# Interface mutations in a nanobody designed against V.NaeI

The target was V.NaeI (vsr), a type II nicking enzyme from Lentzea aerocolonigenes. The site was largely helical, combining basic and aromatic side chains, with neighbouring strands and loops also contributing.

Target sequence: MSDKSSRAAARARAHASGTYPAPLNAGRSRNMQANRRSGTKPEAALRSALFKLGYRYRKDFLLRLGDGVKVKPDIVFTARKVAVFIDGCFWHVCPDHGRQPTTNEWYWSPKLRRNVERDRTVNQSLTNAGWRVLRVWEHEELQDAVAAVVDTLHHLEHGFDTSAED

Starting nanobody: DVQLVESGGGLVQAGGSLRLSCAASGFTFTEFNMYWGRQAPGKGREWVSDISSSGGSTYYASSVKGRFTISRDNAKNTLYLQMNNLKPEDTALYYCVKDDYEGSTYEDSWGQGTQVTVSS

The two are predicted to dock like this:
Amino acid sequence: MSDKSSRAAARARAHASGTYPAPLNAGRSRNMQANRRSGTKPEAALRSALFKLGYRYRKDFLLRLGDGVKVKPDIVFTARKVAVFIDGCFWHVCPDHGRQPTTNEWYWSPKLRRNVERDRTVNQSLTNAGWRVLRVWEHEELQDAVAAVVDTLHHLEHGFDTSAED
Amino acid sequence: DVQLVESGGGLVQAGGSLRLSCAASGFTFTEFNMYWGRQAPGKGREWVSDISSSGGSTYYASSVKGRFTISRDNAKNTLYLQMNNLKPEDTALYYCVKDDYEGSTYEDSWGQGTQVTVSS
Repeated sequence: MSDKSSRAAARARAHASGTYPAPLNAGRSRNMQANRRSGTKPEAALRSALFKLGYRYRKDFLLRLGDGVKVKPDIVFTARKVAVFIDGCFWHVCPDHGRQPTTNEWYWSPKLRRNVERDRTVNQSLTNAGWRVLRVWEHEELQDAVAAVVDTLHHLEHGFDTSAED
Repeated sequence: DVQLVESGGGLVQAGGSLRLSCAASGFTFTEFNMYWGRQAPGKGREWVSDISSSGGSTYYASSVKGRFTISRDNAKNTLYLQMNNLKPEDTALYYCVKDDYEGSTYEDSWGQGTQVTVSS
């Protein structure tokens, strides 16, 4: 089996669990966070790239899940039940850039804990409701994030055997 | 607009108890985590306790754990803080706060506060 097939399978499993996909090109420097420095928000960059490729989605779409959980993913494919989140490294405590703040710890430490706990609750609620959850860090390269979304949708369109792993 | 109105503060002797209430309006209360903050005279602000939107998870600062209990009544849109075995160090202006998760920075909404004064 080619490396390409193995990566596609691994990526499909990661998105189903709501985990973060591995980068296609390790160590690439151009990322969605770099677009933020140019004044473009990471979610806007990903949305624009997907739109240019012909994909259509909902933004600002409120999902009402069981037990009162409500969430607005950054990108929603309603027919496919795919929810995409672009997570800020600071807000969601990414492995590379997440740090315990040294200024105003009284505010930030409990805030960041609450954010992480809500992320977990949201992932579980979406999965329980039959949604595929894809989370990408804002520091990821734009083309990697696009590929992750496209791979997820391509699996659904062409009947990849990821349905056995849902 | 978000409104958070705290009440139940007052003067109490050390060892006493108070129950703070916060009436919330202008947002869907059940969708948000809530917390209590406080600020003692001449001191910086301090996080005291938070509670999840459902009420299922609670957390406390080490200085109040075992003495304070946070709760919420989602049917009445009300947040509570039961404060037992109060100490002079608990003297502060206590704030009810709506936690804003949805990617907004520093957009938590704060009430006006209710004064708690613990005499020795």

Residues were numbered sequentially along each chain, without an antibody numbering scheme. All structures and outcomes described here were computed, and none was measured. Each candidate was compared with the parent sequence, meaning the best design up to that point.

## 1. E102->M

The first candidate placed methionine at binder E102, a CDR3 residue with no stable target contact. Predicted affinity was far lower, and the starting sequence was retained. No reliable binding pose emerged. Losing a negative charge near a basic site may have mattered, although the starting contacts did not explain the result.

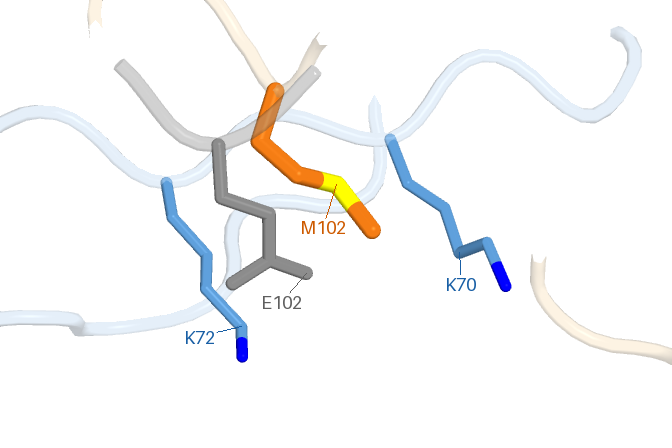
E102->M near target K70 and K72, with the old side chain in gray, the new one in orange and target residues in blue. Dashes in these pictures mark polar contacts in a single prediction; only those that persist from model to model count as bonds in the text.

## 2. T28->Y and D99->W

Binder T28 in CDR1 had no persistent partner, whereas D99 in CDR3 formed salt bridges with target K111 and R114 and lay against the latter. With both made aromatic, the candidate ranked far lower and was discarded. It could not be placed confidently on the target. Exchanging a paired carboxylate for a bulky indole was the likelier cause, but the mutations were not separated.

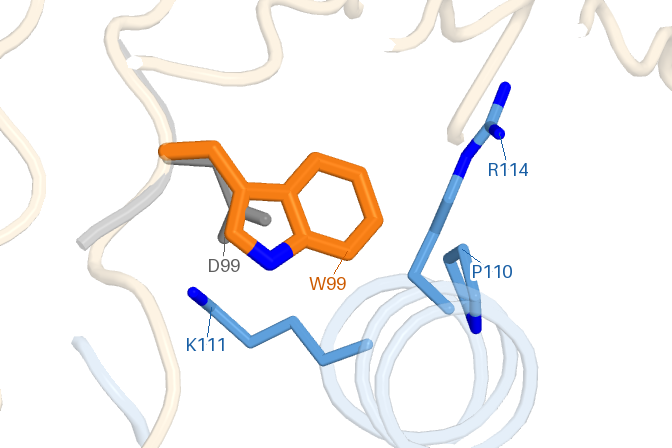
D99->W with target P110, K111 and R114.

## 3. F32->H and T105->Y

Neither binder F32 in CDR1 nor T105 in CDR3 steadily touched the target. Mutating both was predicted to be harmless but no improvement, so the parent sequence stood. H32 remained unengaged, while Y105 rested on target W106 and Y107 and made a backbone hydrogen bond to Y107. Binder E102 came near target D119, and repulsion between these acids may have offset the added packing.

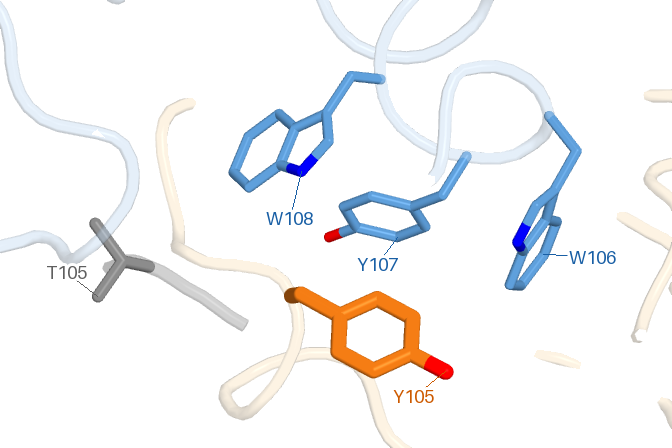
T105->Y with target W106, Y107 and W108.

## 4. E102->L

Binder E102, without a steady partner in the parent sequence, was next changed to leucine. The mutation was predicted to be very harmful and was not kept. As with methionine, no dependable pose resulted, suggesting that this loop position needed charge or polarity.

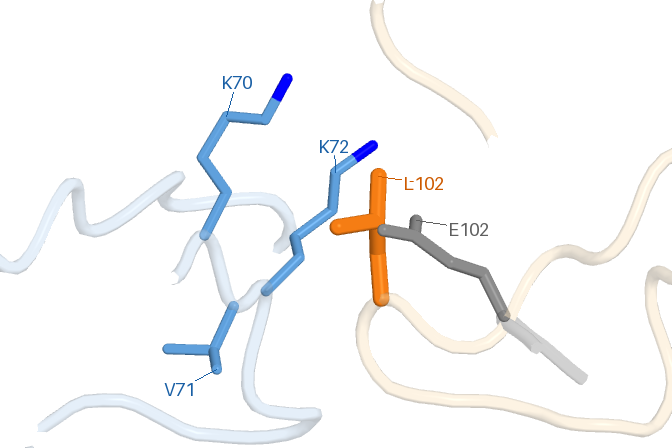
E102->L near target K70, V71 and K72.

## 5. F32->H and Y35->L

These CDR1 mutations altered the binder's unengaged F32 and its Y35, which lay against target R114. Predicted affinity fell sharply, and both were dropped. The binding geometry became uncertain. Because H32 had been tolerated in candidate 3, suspicion fell on the loss of Y35, whose ring could offer arginine a flat surface, though that mutation was not tested alone.

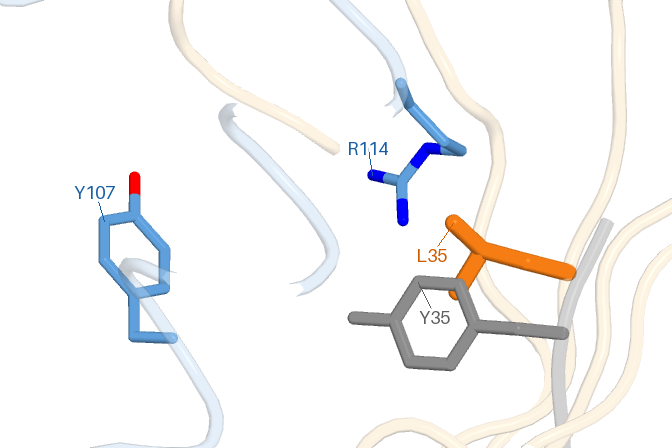
Y35->L with target Y107 and R114.

## 6. F32->Y and N33->Y

Tyrosines replaced binder F32, which lacked a stable contact, and its CDR1 neighbour N33, which touched target R114. This candidate ranked higher and became the parent sequence. Y32 had no steady partner, while Y33 packed against target R114 and R118 and hydrogen-bonded to E117. A ring with a polar tip plausibly suited this charged helix face, although the gain belonged to the pair.

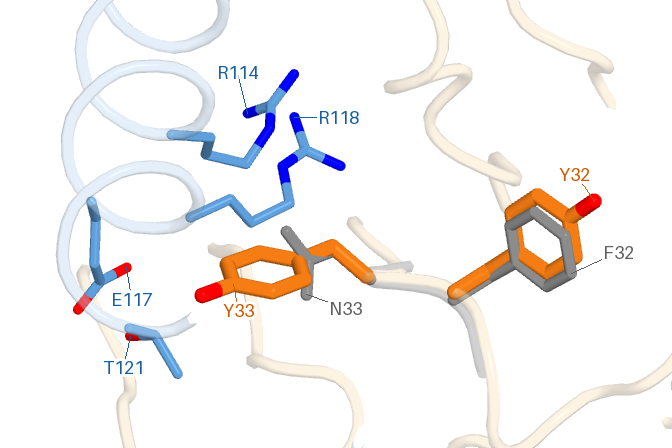
N33->Y and F32->Y with target R114, E117, R118 and T121.

## 7. D100->W

Binder D100 in CDR3, which made a backbone hydrogen bond to target K111, was changed to tryptophan. Predicted affinity was essentially unchanged, and aspartate stayed. W100 kept that bond, added another to target R118 and packed against W91. Binder Y101 and Y106, however, lost their packing with target N115 and W108 respectively, so gains and losses may have cancelled.

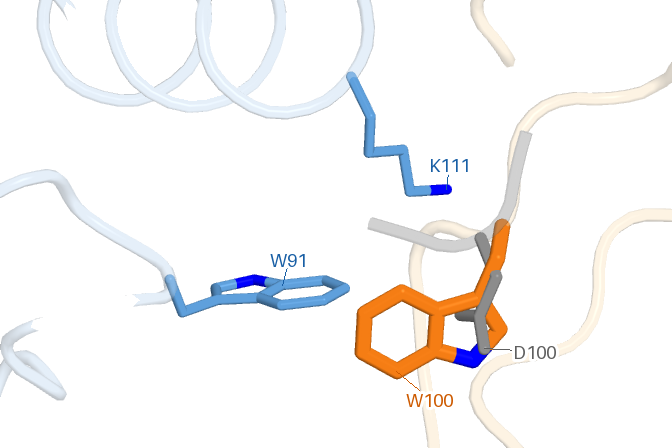
D100->W with target W91 and K111.

## 8. Y32->F and Y35->R

Here the binder's unengaged Y32 reverted to phenylalanine, and arginine replaced Y35, which rested on target R114. The pair was predicted to be strongly harmful and was rejected. No convincing complex was obtained. A positive charge beside R114 would be expected to repel it, though a contribution from position 32 could not be excluded.

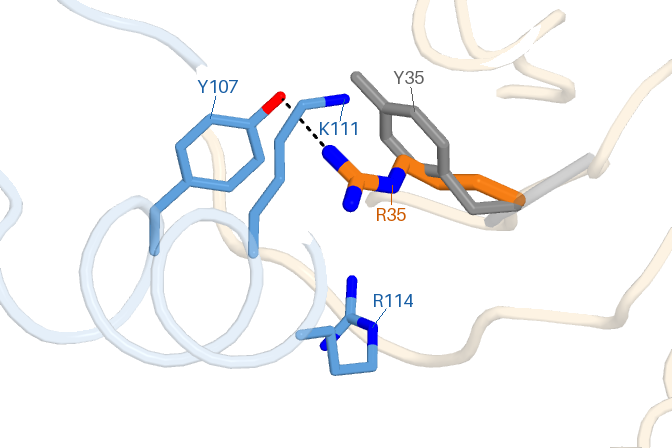
Y35->R with target Y107, K111 and R114.

## 9. Y32->F and D50->N

The same reversion accompanied a mutation of binder D50 in CDR2, which formed salt bridges with target R113 and R114 and packed against R114. The candidate ranked far below the parent sequence, which was retained. Its pose was unresolved. Asparagine preserves aspartate's size but not its charge, making the lost salt bridges a plausible cause, though no variant isolated it.

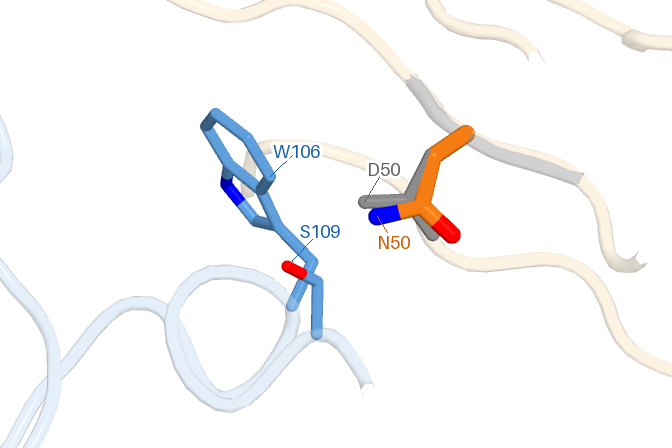
D50->N with target W106 and S109.

## 10. D99->E

Binder D99 by now formed salt bridges with target K111, R114 and R118. Lengthening it to glutamate left the ranking about level, and the mutation was not adopted. The salt bridges and packing against R114 survived, while hydrogen bonds from binder D100 to target K111 and from binder D108 to target Y107 disappeared. This basic cluster apparently accepted either acid.

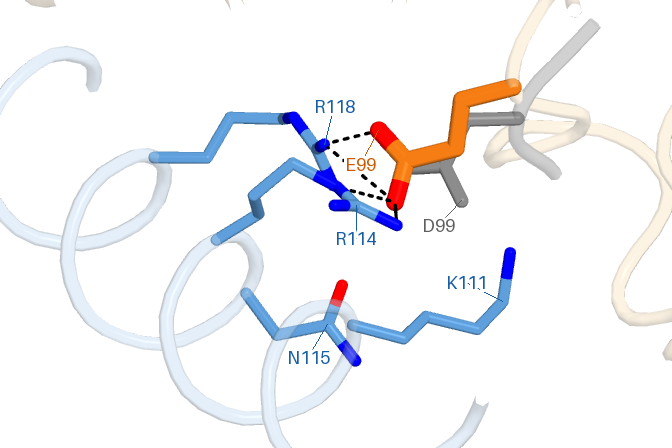
D99->E with target K111, R114, N115 and R118.

## 11. D100->T

Threonine was substituted for binder D100, whose contact was a backbone hydrogen bond to target K111. Predicted affinity was higher, and the mutation was carried forward. T100 kept the backbone bond and gained a further hydrogen bond to K111, probably through its hydroxyl. The pose also shifted, and binder Y106 lost contact with target W91 and W108, so the new bond may not have been the whole explanation.

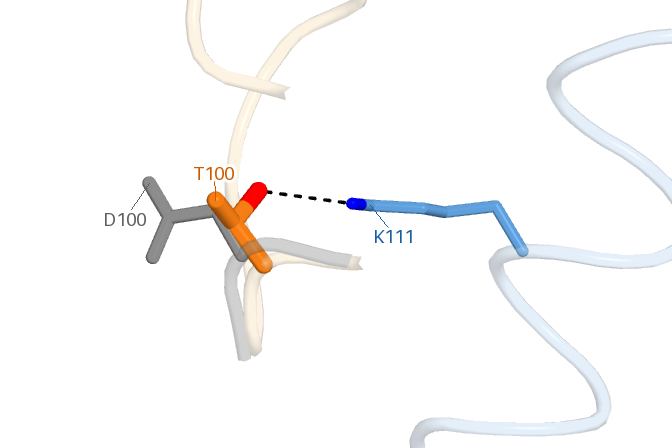
D100->T with target K111.

## 12. S53->Y

Binder S53 in CDR2 had no lasting contact with the target. Replacing it with tyrosine was predicted to be helpful, giving a new parent sequence. Y53 reached target G68, V69 and R118, while binder E31 gained contact with G68 and binder Y101 engaged target D119 more closely. The larger side chain probably filled space that serine could not span.

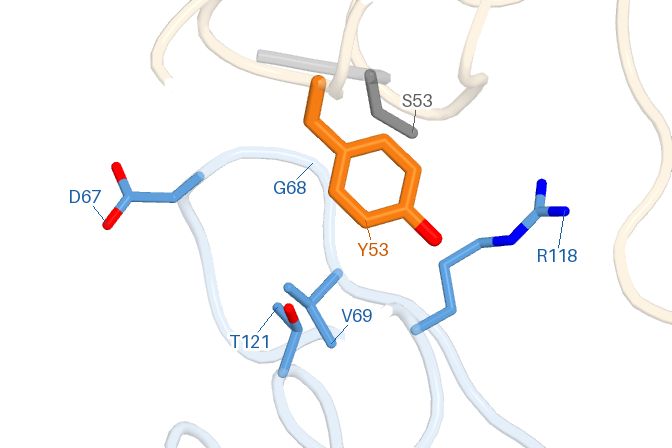
S53->Y with target D67, G68, V69, R118 and T121.

## 13. Y33->Q

Glutamine replaced binder Y33, which lay across target R114, E117 and R118 and hydrogen-bonded to E117. The candidate ranked far lower, so tyrosine remained. Q33 touched only R114. Binder E31 lost its salt bridge to target R64, and both E31 and Y53 withdrew from target G68. New contacts by binder Y106 evidently did not compensate, suggesting that the ring also helped to seat neighbouring residues.

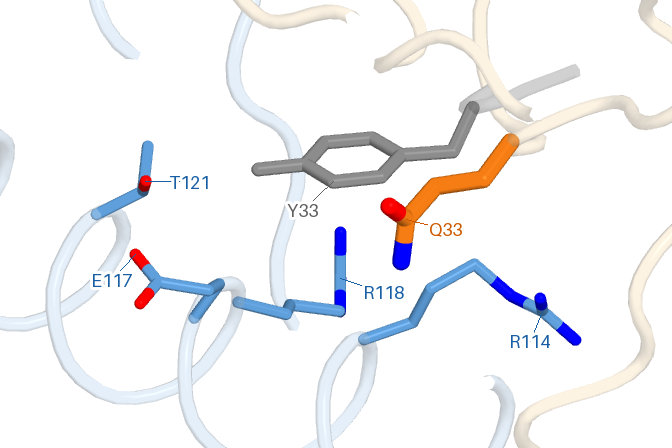
Y33->Q with target R114, E117, R118 and T121.

## 14. Y53->I and D99->Q

This candidate altered binder Y53, which covered target G68, V69 and R118, and binder D99, which paired with K111, R114 and R118. Predicted affinity was much lower, and neither mutation was kept. No pose could be assigned with confidence. Loss of the ring, the charge or both could have been responsible.

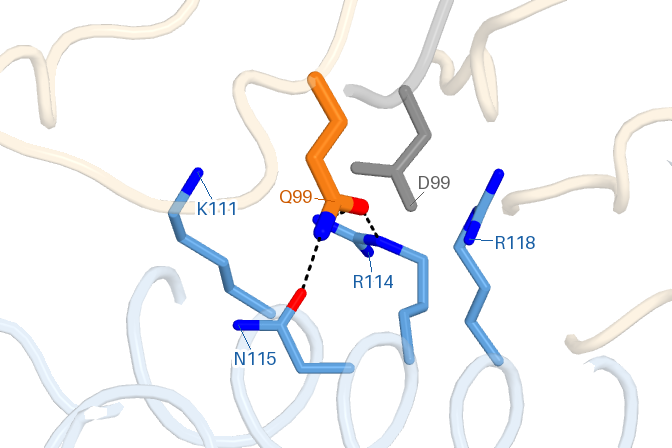
D99->Q with target K111, R114, N115 and R118.

## The final design and the target's preferences

Candidate 12 was the best overall. It carried F32->Y, N33->Y, S53->Y and D100->T, ranked far above the start and had a confidently predicted interface.

Final sequence: DVQLVESGGGLVQAGGSLRLSCAASGFTFTEYYMYWGRQAPGKGREWVSDISYSGGSTYYASSVKGRFTISRDNAKNTLYLQMNNLKPEDTALYYCVKDTYEGSTYEDSWGQGTQVTVSS

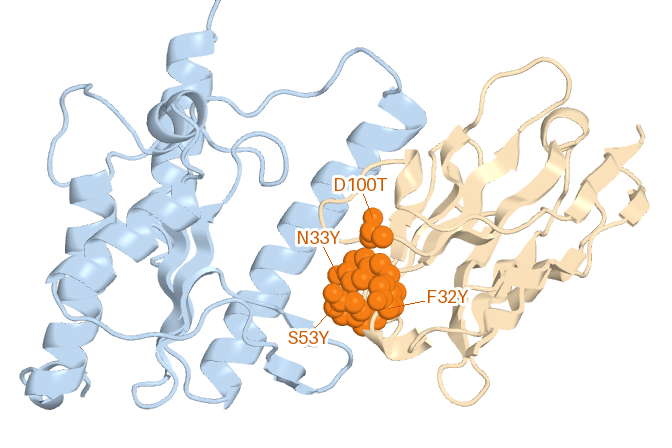
The final complex, with the target in pale blue, the binder in pale orange and side chains differing from the start as orange spheres.

The predictions favored a binder that surrounded the target's basic helix with acids and aromatic rings. Binder D50 paired with target R113 and R114, and an acid at binder position 99 paired with K111, R114 and R118. Binder Y33 and Y35 lay against R114, while Y53 extended the interface to G68 and V69. Single mutations supported tyrosine at 33 and 53 and threonine at 100. Binder E31, Y59, Y101 and D108, with framework R45, W47 and W110, supplied further contacts but were never varied.

The predictions disfavored glutamine at 33 and hydrophobic replacements for binder E102, which in the final complex contacted target W91, H92 and N115. Every candidate that removed the charge at 50 or 99, or the ring at 35, also ranked far lower. Although each carried a second mutation, the predictions favored preserving all three features around target R114.